# A minibinder for an integration host factor-like protein

The target is an integration host factor-like helix-two turn-helix domain-containing protein from Collinsella intestinalis. Its site spans a flexible-looking N-terminal segment, a long helix rich in alanine and arginine, and nearby basic loops.

Target sequence: MAGEPAGGLPPMTEEQRREALEKARAARAAAKEARLMLSRGEVDPIDVLQDPEGPFARLRVRSFLTAIPGVGTLIAYRLMDAAGISQNKKVGGLGCRQREALTTKLKTVAGR

Starting binder, 79 residues: SLLEELKELAKEYEQSGEMSFSEAKRRAKKILDDYGVEFDEDIDEVKSPQGLLILILQMIELVEEGEGDEIKYDLPFPQ

This is the structural model for those sequences.
């Protein structure tokens, strides 16, 4: 089956489909909770950037930024562009230079 | 409707056996584009035919669960 990029997909059992959908739902619920913690000030976004394998790693950088109080869609876009971060990047996938650049800019936005 | 088109795509993709992964991905993207929807998973990041089916089914569930107008949009330009 390796090397078959074209053609139809193999049938999924009802159990396989259910398990995959449950995983997807759990991931979305986790992302929602992570964003709520950020919006409530329960976690410091600087600490999030320093923990690439933590509970926020799968959150998109755009979603992470817009969850921060005072950071709207336009500010988030500008921060990502200035740090050279693609729009679909996840927090856990940031390189060291991107992580540093974003940290510096967030400290500037927060008046630190 | 968005829901009807997503359901028809999922049905054709799962049952037809003749729709390729690339074609299904293209059609899913066109449906979202036609309705101005940005989903929190990027279709281009999907790496397997089964993963694409699951993503489409998840979209269907969110539309049904959110009562049609509760899909979250991650738009760069708020009104």
């Amino acid at each position: 089956m390796a090397g078959e990029p074209a053609g139809g997909l193999p049938p999924m059992t009802e159990e396989q489909r259910r398990e995959a959908l449950e995983k997807a739902r759990a991931a979305r619920a986790a992302a929602k909770e992570a964003r709520l913690m950020l919006s409530r000030g329960e976690v410091d976004p600087i600490d999030v950037l320093q923990d690439p394998e933590g509970p926020f790693a799968r959150l998109r950088v755009r979603s992470f930024l817009t969850a921060i109080p005072g950071v709207g869609t336009l500010i988030a876009y500008r921060l990502m562009d200035a740090a050279g971060i693609s729009q679909n990047k996840k927090v856990g996938g940031l390189g060291c230079r991107q992580r540093e650049a974003l940290t510096t800019k967030l400290k500037t936005v927060a008046g630190r | 409707s968005l829901l009807e088109e997503l359901k028809e795509l999922a049905k054709e993709y799962e049952q037809s056996g003749e729709m390729s992964f690339s074609e299904a991905k293209r059609r899913a993207k066109k449906i979202l584009d036609d309705y101005g929807v940005e989903f929190d998973e990027d279709i281009d990041e999907v790496k397997s035919p089964q993963g694409l089916l699951i993503l489409i089914l998840q979209m269907i569930e969110l539309v049904e669960e959110g009562e049609g107008d509760e899909i979250k949009y991650d738009l760069p330009f708020p009104q």

All structures and binding verdicts here come from computation, not from experiment. Each mutant is compared with the baseline, the best design so far, and edited positions always belong to the binder.

## Helices 1 and 3 and the nearby loops

The first mutant changes E to W at position 38, which has no steady contact, and Q to V at position 50, which rests on the target's M12. The pair is predicted to be harmless. W38 reaches the target's R62 and V50 stays on M12, without net benefit, so the starting design remains the baseline.

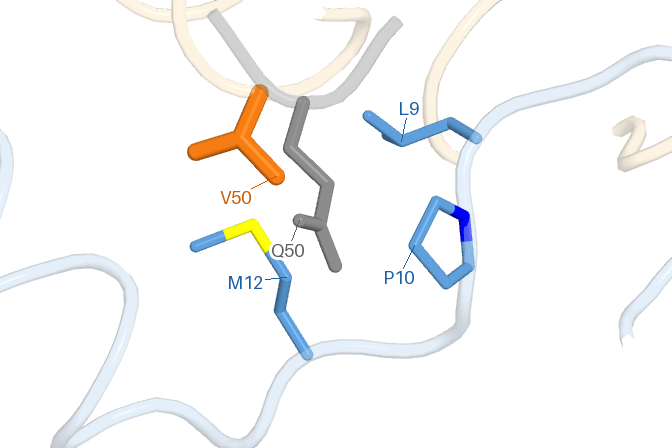
Q to V at position 50 near the target's L9, P10 and M12, with the old side chain gray, the new one orange and target residues blue. Here and below, any dashes link polar atoms that lie close in one sampled model; the discussion ignores those that don't recur across predictions.

Next come Y to Q at position 13, which lies against the target's L9, and M to N at position 19, which grazes its G7 and G8. Together they are expected to hurt. The model finds no reliable pose. Both edits make a side chain more polar, but their effects cannot be separated.

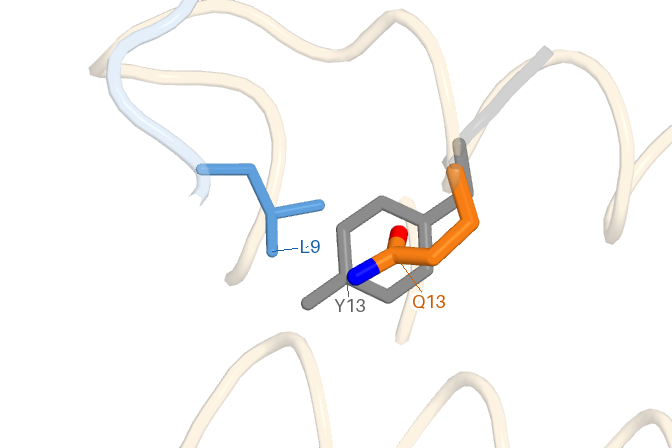
Y to Q at position 13, with the target's L9.

E to Y at position 14 alters a salt-bridge partner of the target's R17, while L to W at position 57 alters a helix 3 residue touching R17 and L21. This mutant is less likely to bind, by the model. Its placement is uncertain; lost charge pairing or crowding by the rings could be responsible.

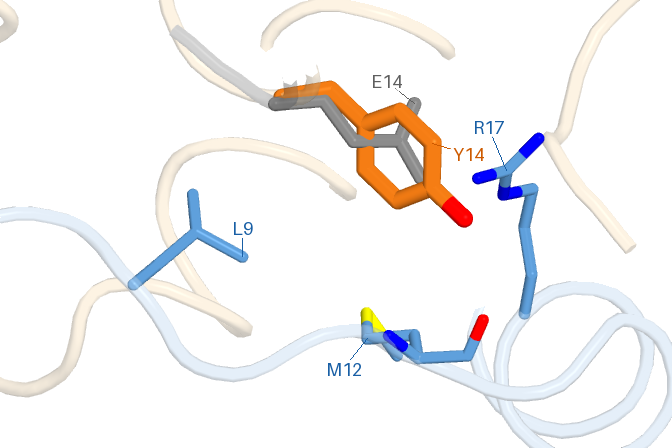
E to Y at position 14, laid onto the earlier pose, with the target's L9, M12 and R17.

On helix 3, I to Y at position 54 joins L to A at position 57. The isoleucine covers the target's M12, R17, A20 and L21, and the leucine shares R17 and L21. The combination is predicted to be harmful. No dependable pose emerges, perhaps because enlarging one side chain and trimming its neighbour spoils a close nonpolar fit.

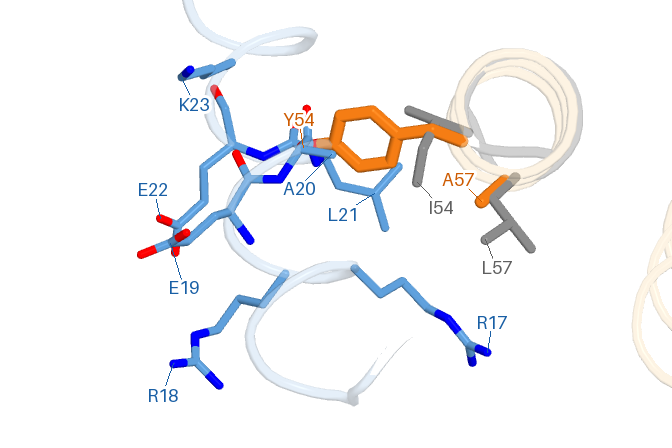
I to Y at position 54 and L to A at position 57, laid onto the earlier pose, with target residues including R17, A20 and L21.

Two loop edits follow: E to Q at position 41, which skims the target's R60 and K90, and D to E at position 74, which leans on its R62. Little change in binding is expected. Q41 makes a backbone hydrogen bond with R60 while E74 only brushes R62, possibly an even trade.

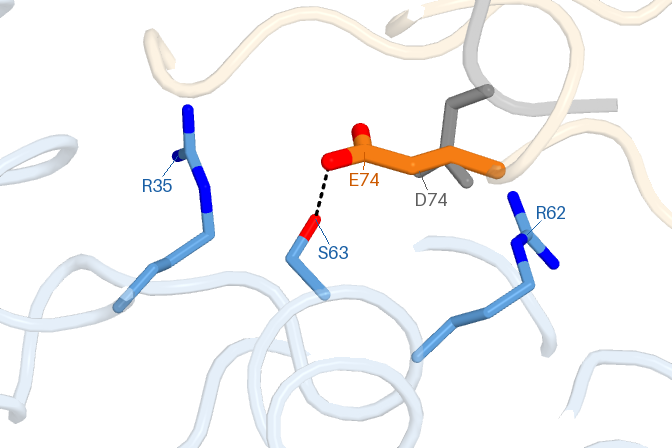
D to E at position 74, with the target's R35, R62 and S63.

Another mutant combines E to W at position 41, again the residue near the target's R60 and K90, with E to V at position 61, which pairs with its R25. The edits are expected to hurt. The pose becomes unreliable, plausibly because two acids facing a basic surface give way to nonpolar groups.

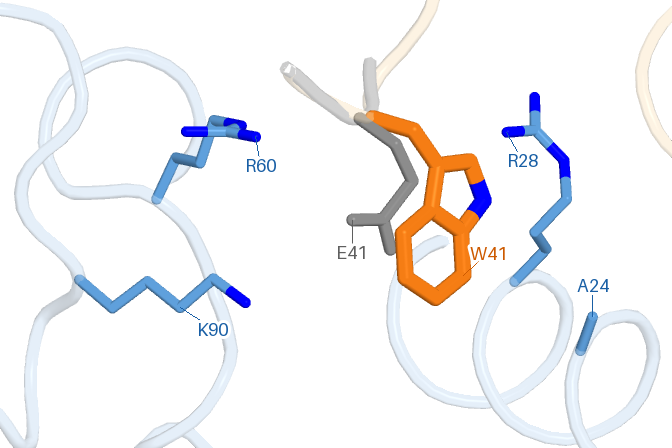
E to W at position 41, laid onto the earlier pose, with the target's A24, R28, R60 and K90.

Alone, Y to K at position 13 replaces the ring resting on the target's L9. It is predicted to be harmless. K13 has no steady partner, and the binder shifts, losing contacts with the target's G8, L9 and A24 but gaining polar ones with R28, R62 and S63. The tyrosine thus seems dispensable when other contacts compensate. The baseline is still the starting design.

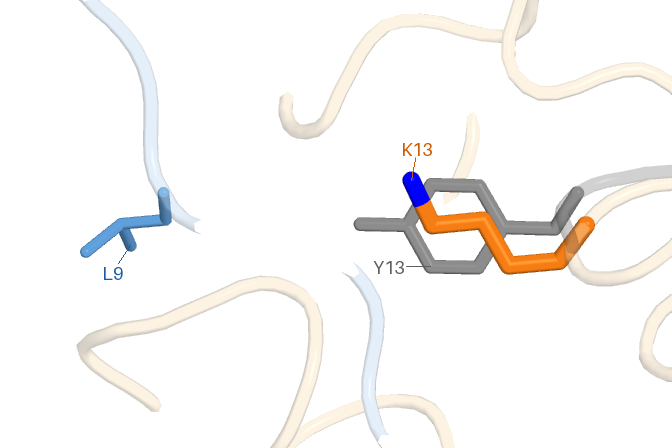
Y to K at position 13, with the target's L9.

## The acidic loop, the tail and helix 3

D to G at position 40, a salt-bridge partner of the target's R28, is paired with D to E at position 74, which sits on its R62. This mutant is far more likely to bind, by the model, and becomes the baseline.

G40 holds no steady contact, and E74 only grazes the target's R28 and K32, but the pose moves. The binder's D42 now pairs with R62, its E61 pairs with R28, and its E45 settles against N88, while its Q58 loses a hydrogen bond to the target's A24. Glycine may free the loop to place its other acids better. The position 74 edit did little in its earlier pairing, although neither edit is tested alone.

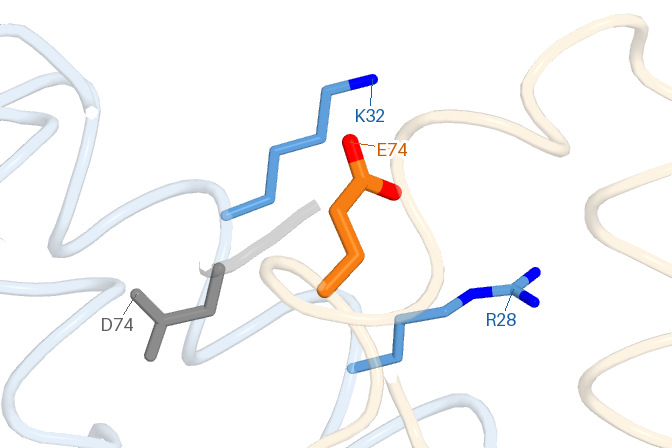
D to E at position 74, with the old binder laid onto the new pose and the target's R28 and K32.

From this baseline, L to S at position 57 and F to L at position 77 alter residues touching the target's L21 and K90, respectively. The pair is predicted to be very harmful. S57 scarcely reaches L21, L77 lies on the target's R60, and the binder's E14 leaves L9. Lost nonpolar cover over L21 is a plausible cause.

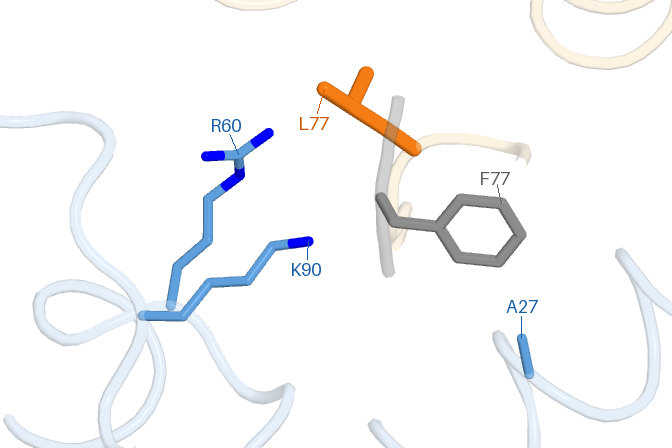
F to L at position 77, with the target's A27, R60 and K90.

E to D at position 45 shortens a residue hydrogen-bonded to the target's N88, and L to K at position 62 charges one lying against its R28. The mutant is much less likely to bind, by the model. It has no trustworthy pose. Aspartate may fall short of N88, or lysine may repel R28.

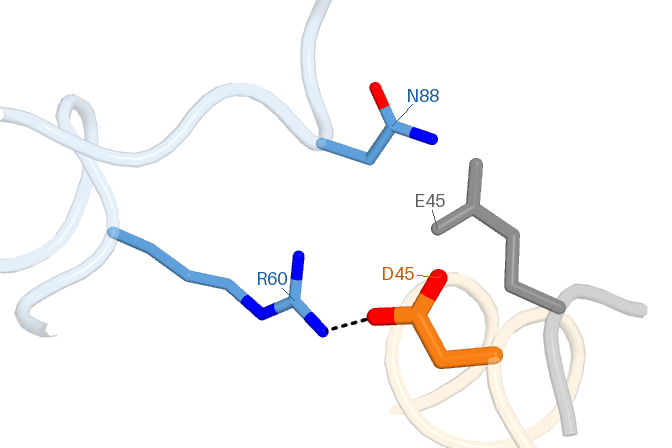
E to D at position 45, with the target's R60 and N88.

L to E at position 57, on the target's L21, comes with P to V at position 76, on its A27 and R28. These edits are expected to hurt. E57 keeps L21 and pairs with the target's R17, V76 touches its A24 and A27, and the binder's E65 loses a bridge to R28. A new salt bridge may not repay placing charge on a nonpolar patch, though the tail edit could also contribute.

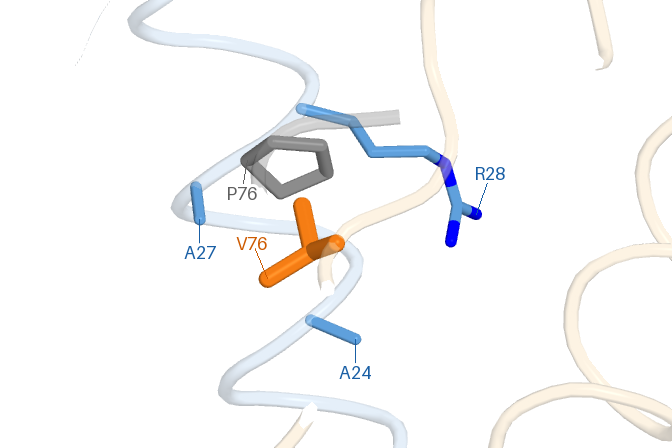
P to V at position 76, with the target's A24, A27 and R28.

Q to M at position 50, which touches the target's L9, P10 and M12, accompanies Q to E at position 58, which touches its A24. The predicted effect is neutral. M50 keeps only M12, while E58 retains A24 and pairs with the target's R28. The binder's E65 loses R28, so one acid may simply replace another.

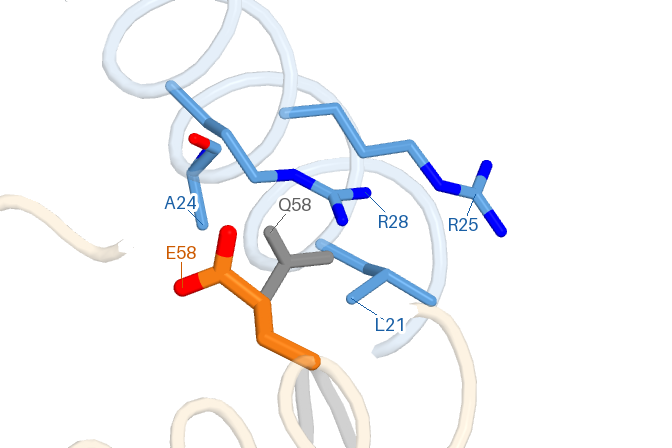
Q to E at position 58, with the target's L21, A24, R25 and R28.

## Along the target's long helix and N-terminal segment

E to D at position 14 shortens a residue that lies on the target's L9 and R17 and forms a salt bridge with the latter. It is predicted to be harmful. D14 keeps the bridge but loses the packing, suggesting that glutamate's length matters along with its charge.

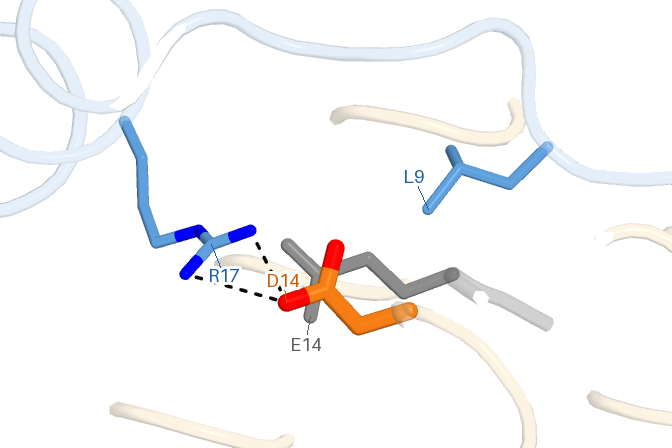
E to D at position 14, with the target's L9 and R17.

Q to L at position 58 changes the side chain over the target's A24. Binding becomes less likely, by the model. L58 still covers A24, but the target's R28 loses the binder's E61 and P76 while gaining its E67, and a backbone hydrogen bond to the target's R62 disappears. Since glutamate was tolerated, a polar tip probably suits this arginine-lined spot.

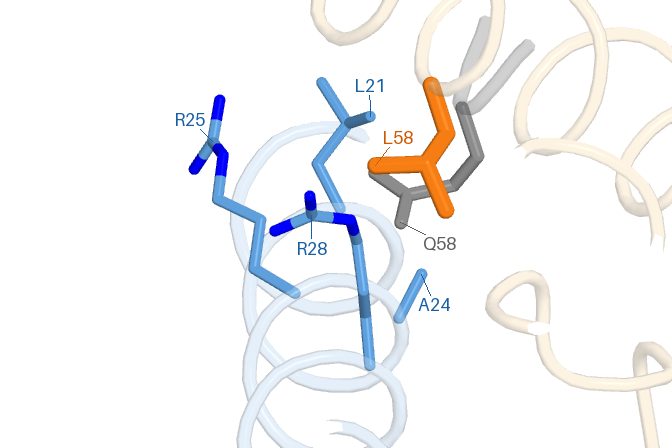
Q to L at position 58, with the target's L21, A24, R25 and R28.

E to L at position 18 affects a loop residue with no steady partner. The edit is expected neither to help nor to hurt. L18 is equally unattached, and new contacts from the binder's tail to the target's R35 and R60 bring no net gain.

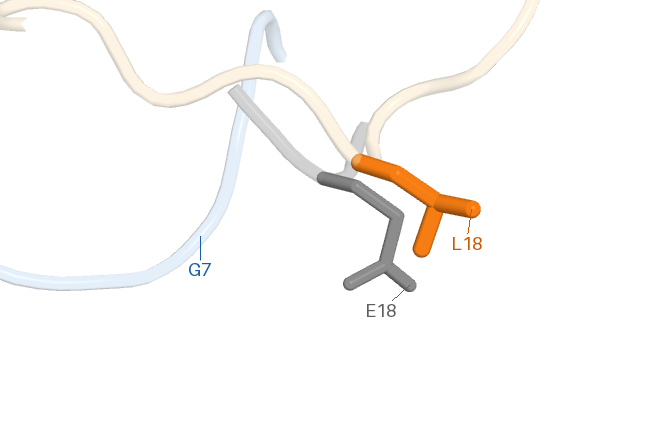
E to L at position 18, with the target's G7.

In the tail, F to H at position 77 replaces the ring against the target's K90. It is predicted to be harmless. H77 rests on the target's R60, as leucine did here, which hints that serine at position 57 drove that earlier large loss.

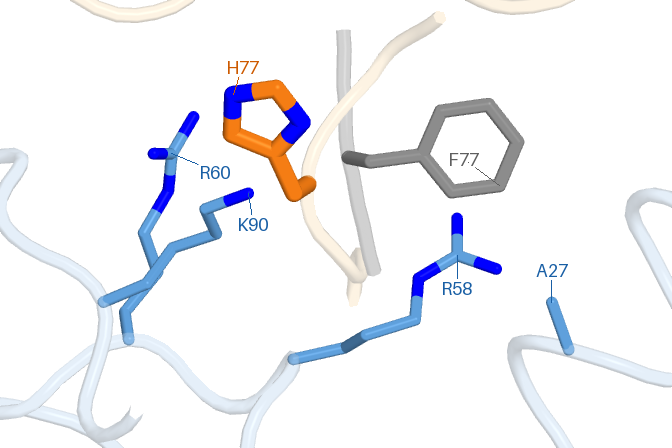
F to H at position 77, with the target's A27, R58, R60 and K90.

P to L at position 49 alters a helix 3 residue nestled against the target's L9 and P10. This is expected to hurt badly. The model cannot place the mutant reliably. Proline's compact, rigid ring may both shape the start of the helix and fit the target's loop.

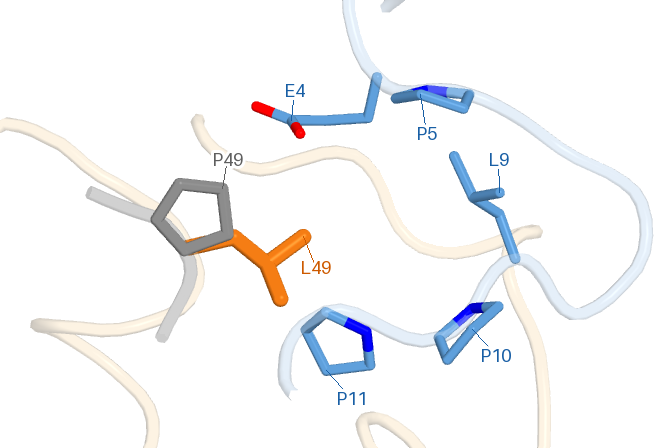
P to L at position 49, with the target's E4, P5, L9, P10 and P11.

## The rim of the interface

E to K at position 18, which lacks a steady contact, is combined with F to Y at position 39, which brushes the target's R62. The pair is predicted to be helpful, and both edits enter the baseline. K18 remains unattached, Y39 still only brushes R62, and the binder's P76 gains the target's A24. These contacts do not clearly explain the improvement.

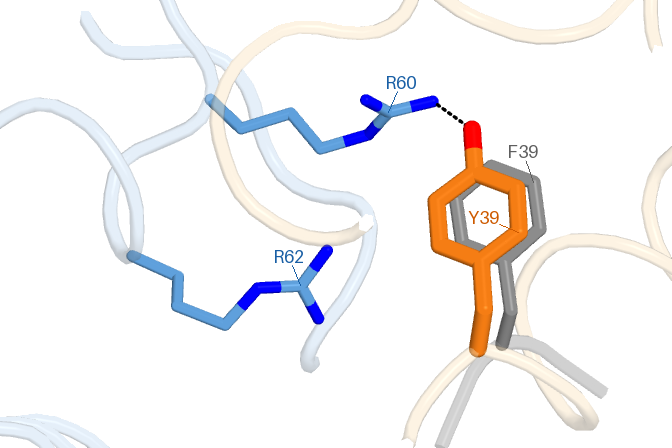
F to Y at position 39, with the target's R60 and R62.

On helix 4, E to K at position 67 reverses the charge of a salt-bridge partner of the target's K32. The mutant is more likely to bind, by the model, and is kept. K67 sits near the like-charged K32, but the binder's E70 leaves the target's R35 to pair with and lie against K32. That rearrangement may outweigh the repulsion.

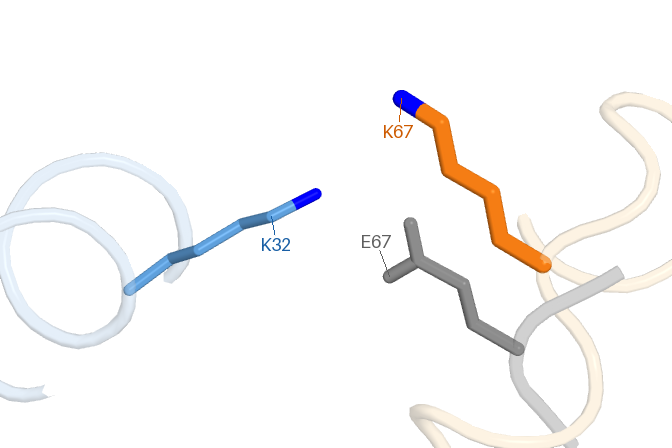
E to K at position 67, with the target's K32.

## What the target wants

The best design carries K18, Y39, G40, K67 and E74, and is predicted to be far more likely to bind than the start.

Final binder: SLLEELKELAKEYEQSGKMSFSEAKRRAKKILDDYGVEYGEDIDEVKSPQGLLILILQMIELVEEGKGDEIKYELPFPQ

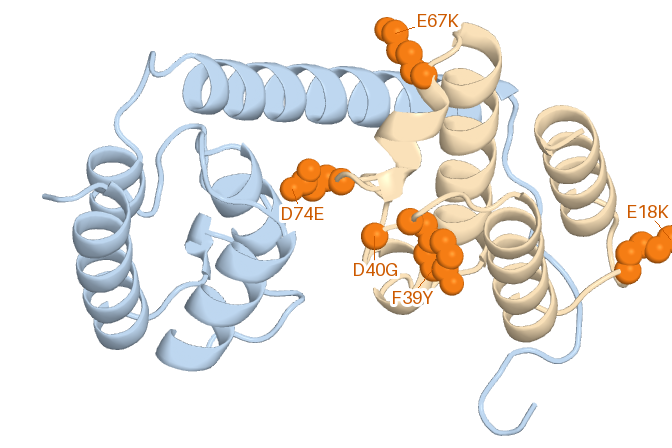
The final complex, with the target pale blue, the binder pale orange and side chains that differ from the start as orange spheres.

The predictions favor a nonpolar core on helix 3: P49 against the target's L9 and P10, I54 and L57 over its R17 and L21, and L62 on its R28. Proline 49 has direct support; the others were changed only in paired edits, all predicted to be harmful.

Around this core, they favor acids that reach the target's basic residues: the binder's E14 to R17, E61 to R25, E41, D42 and E45 to R60, E70 to K32, and E74 to R35. Position 58 suits a polar side chain, and glycine at position 40 with glutamate at 74 accompanies the largest gain. Positions 13, 18, 50 and 77 allow some variation.

The predictions argue against resizing or charging the core, shortening E14, and putting leucine at position 49 or 58. They also caution against preserving every salt bridge, since two favored mutants each give one up as neighbouring acids find new partners.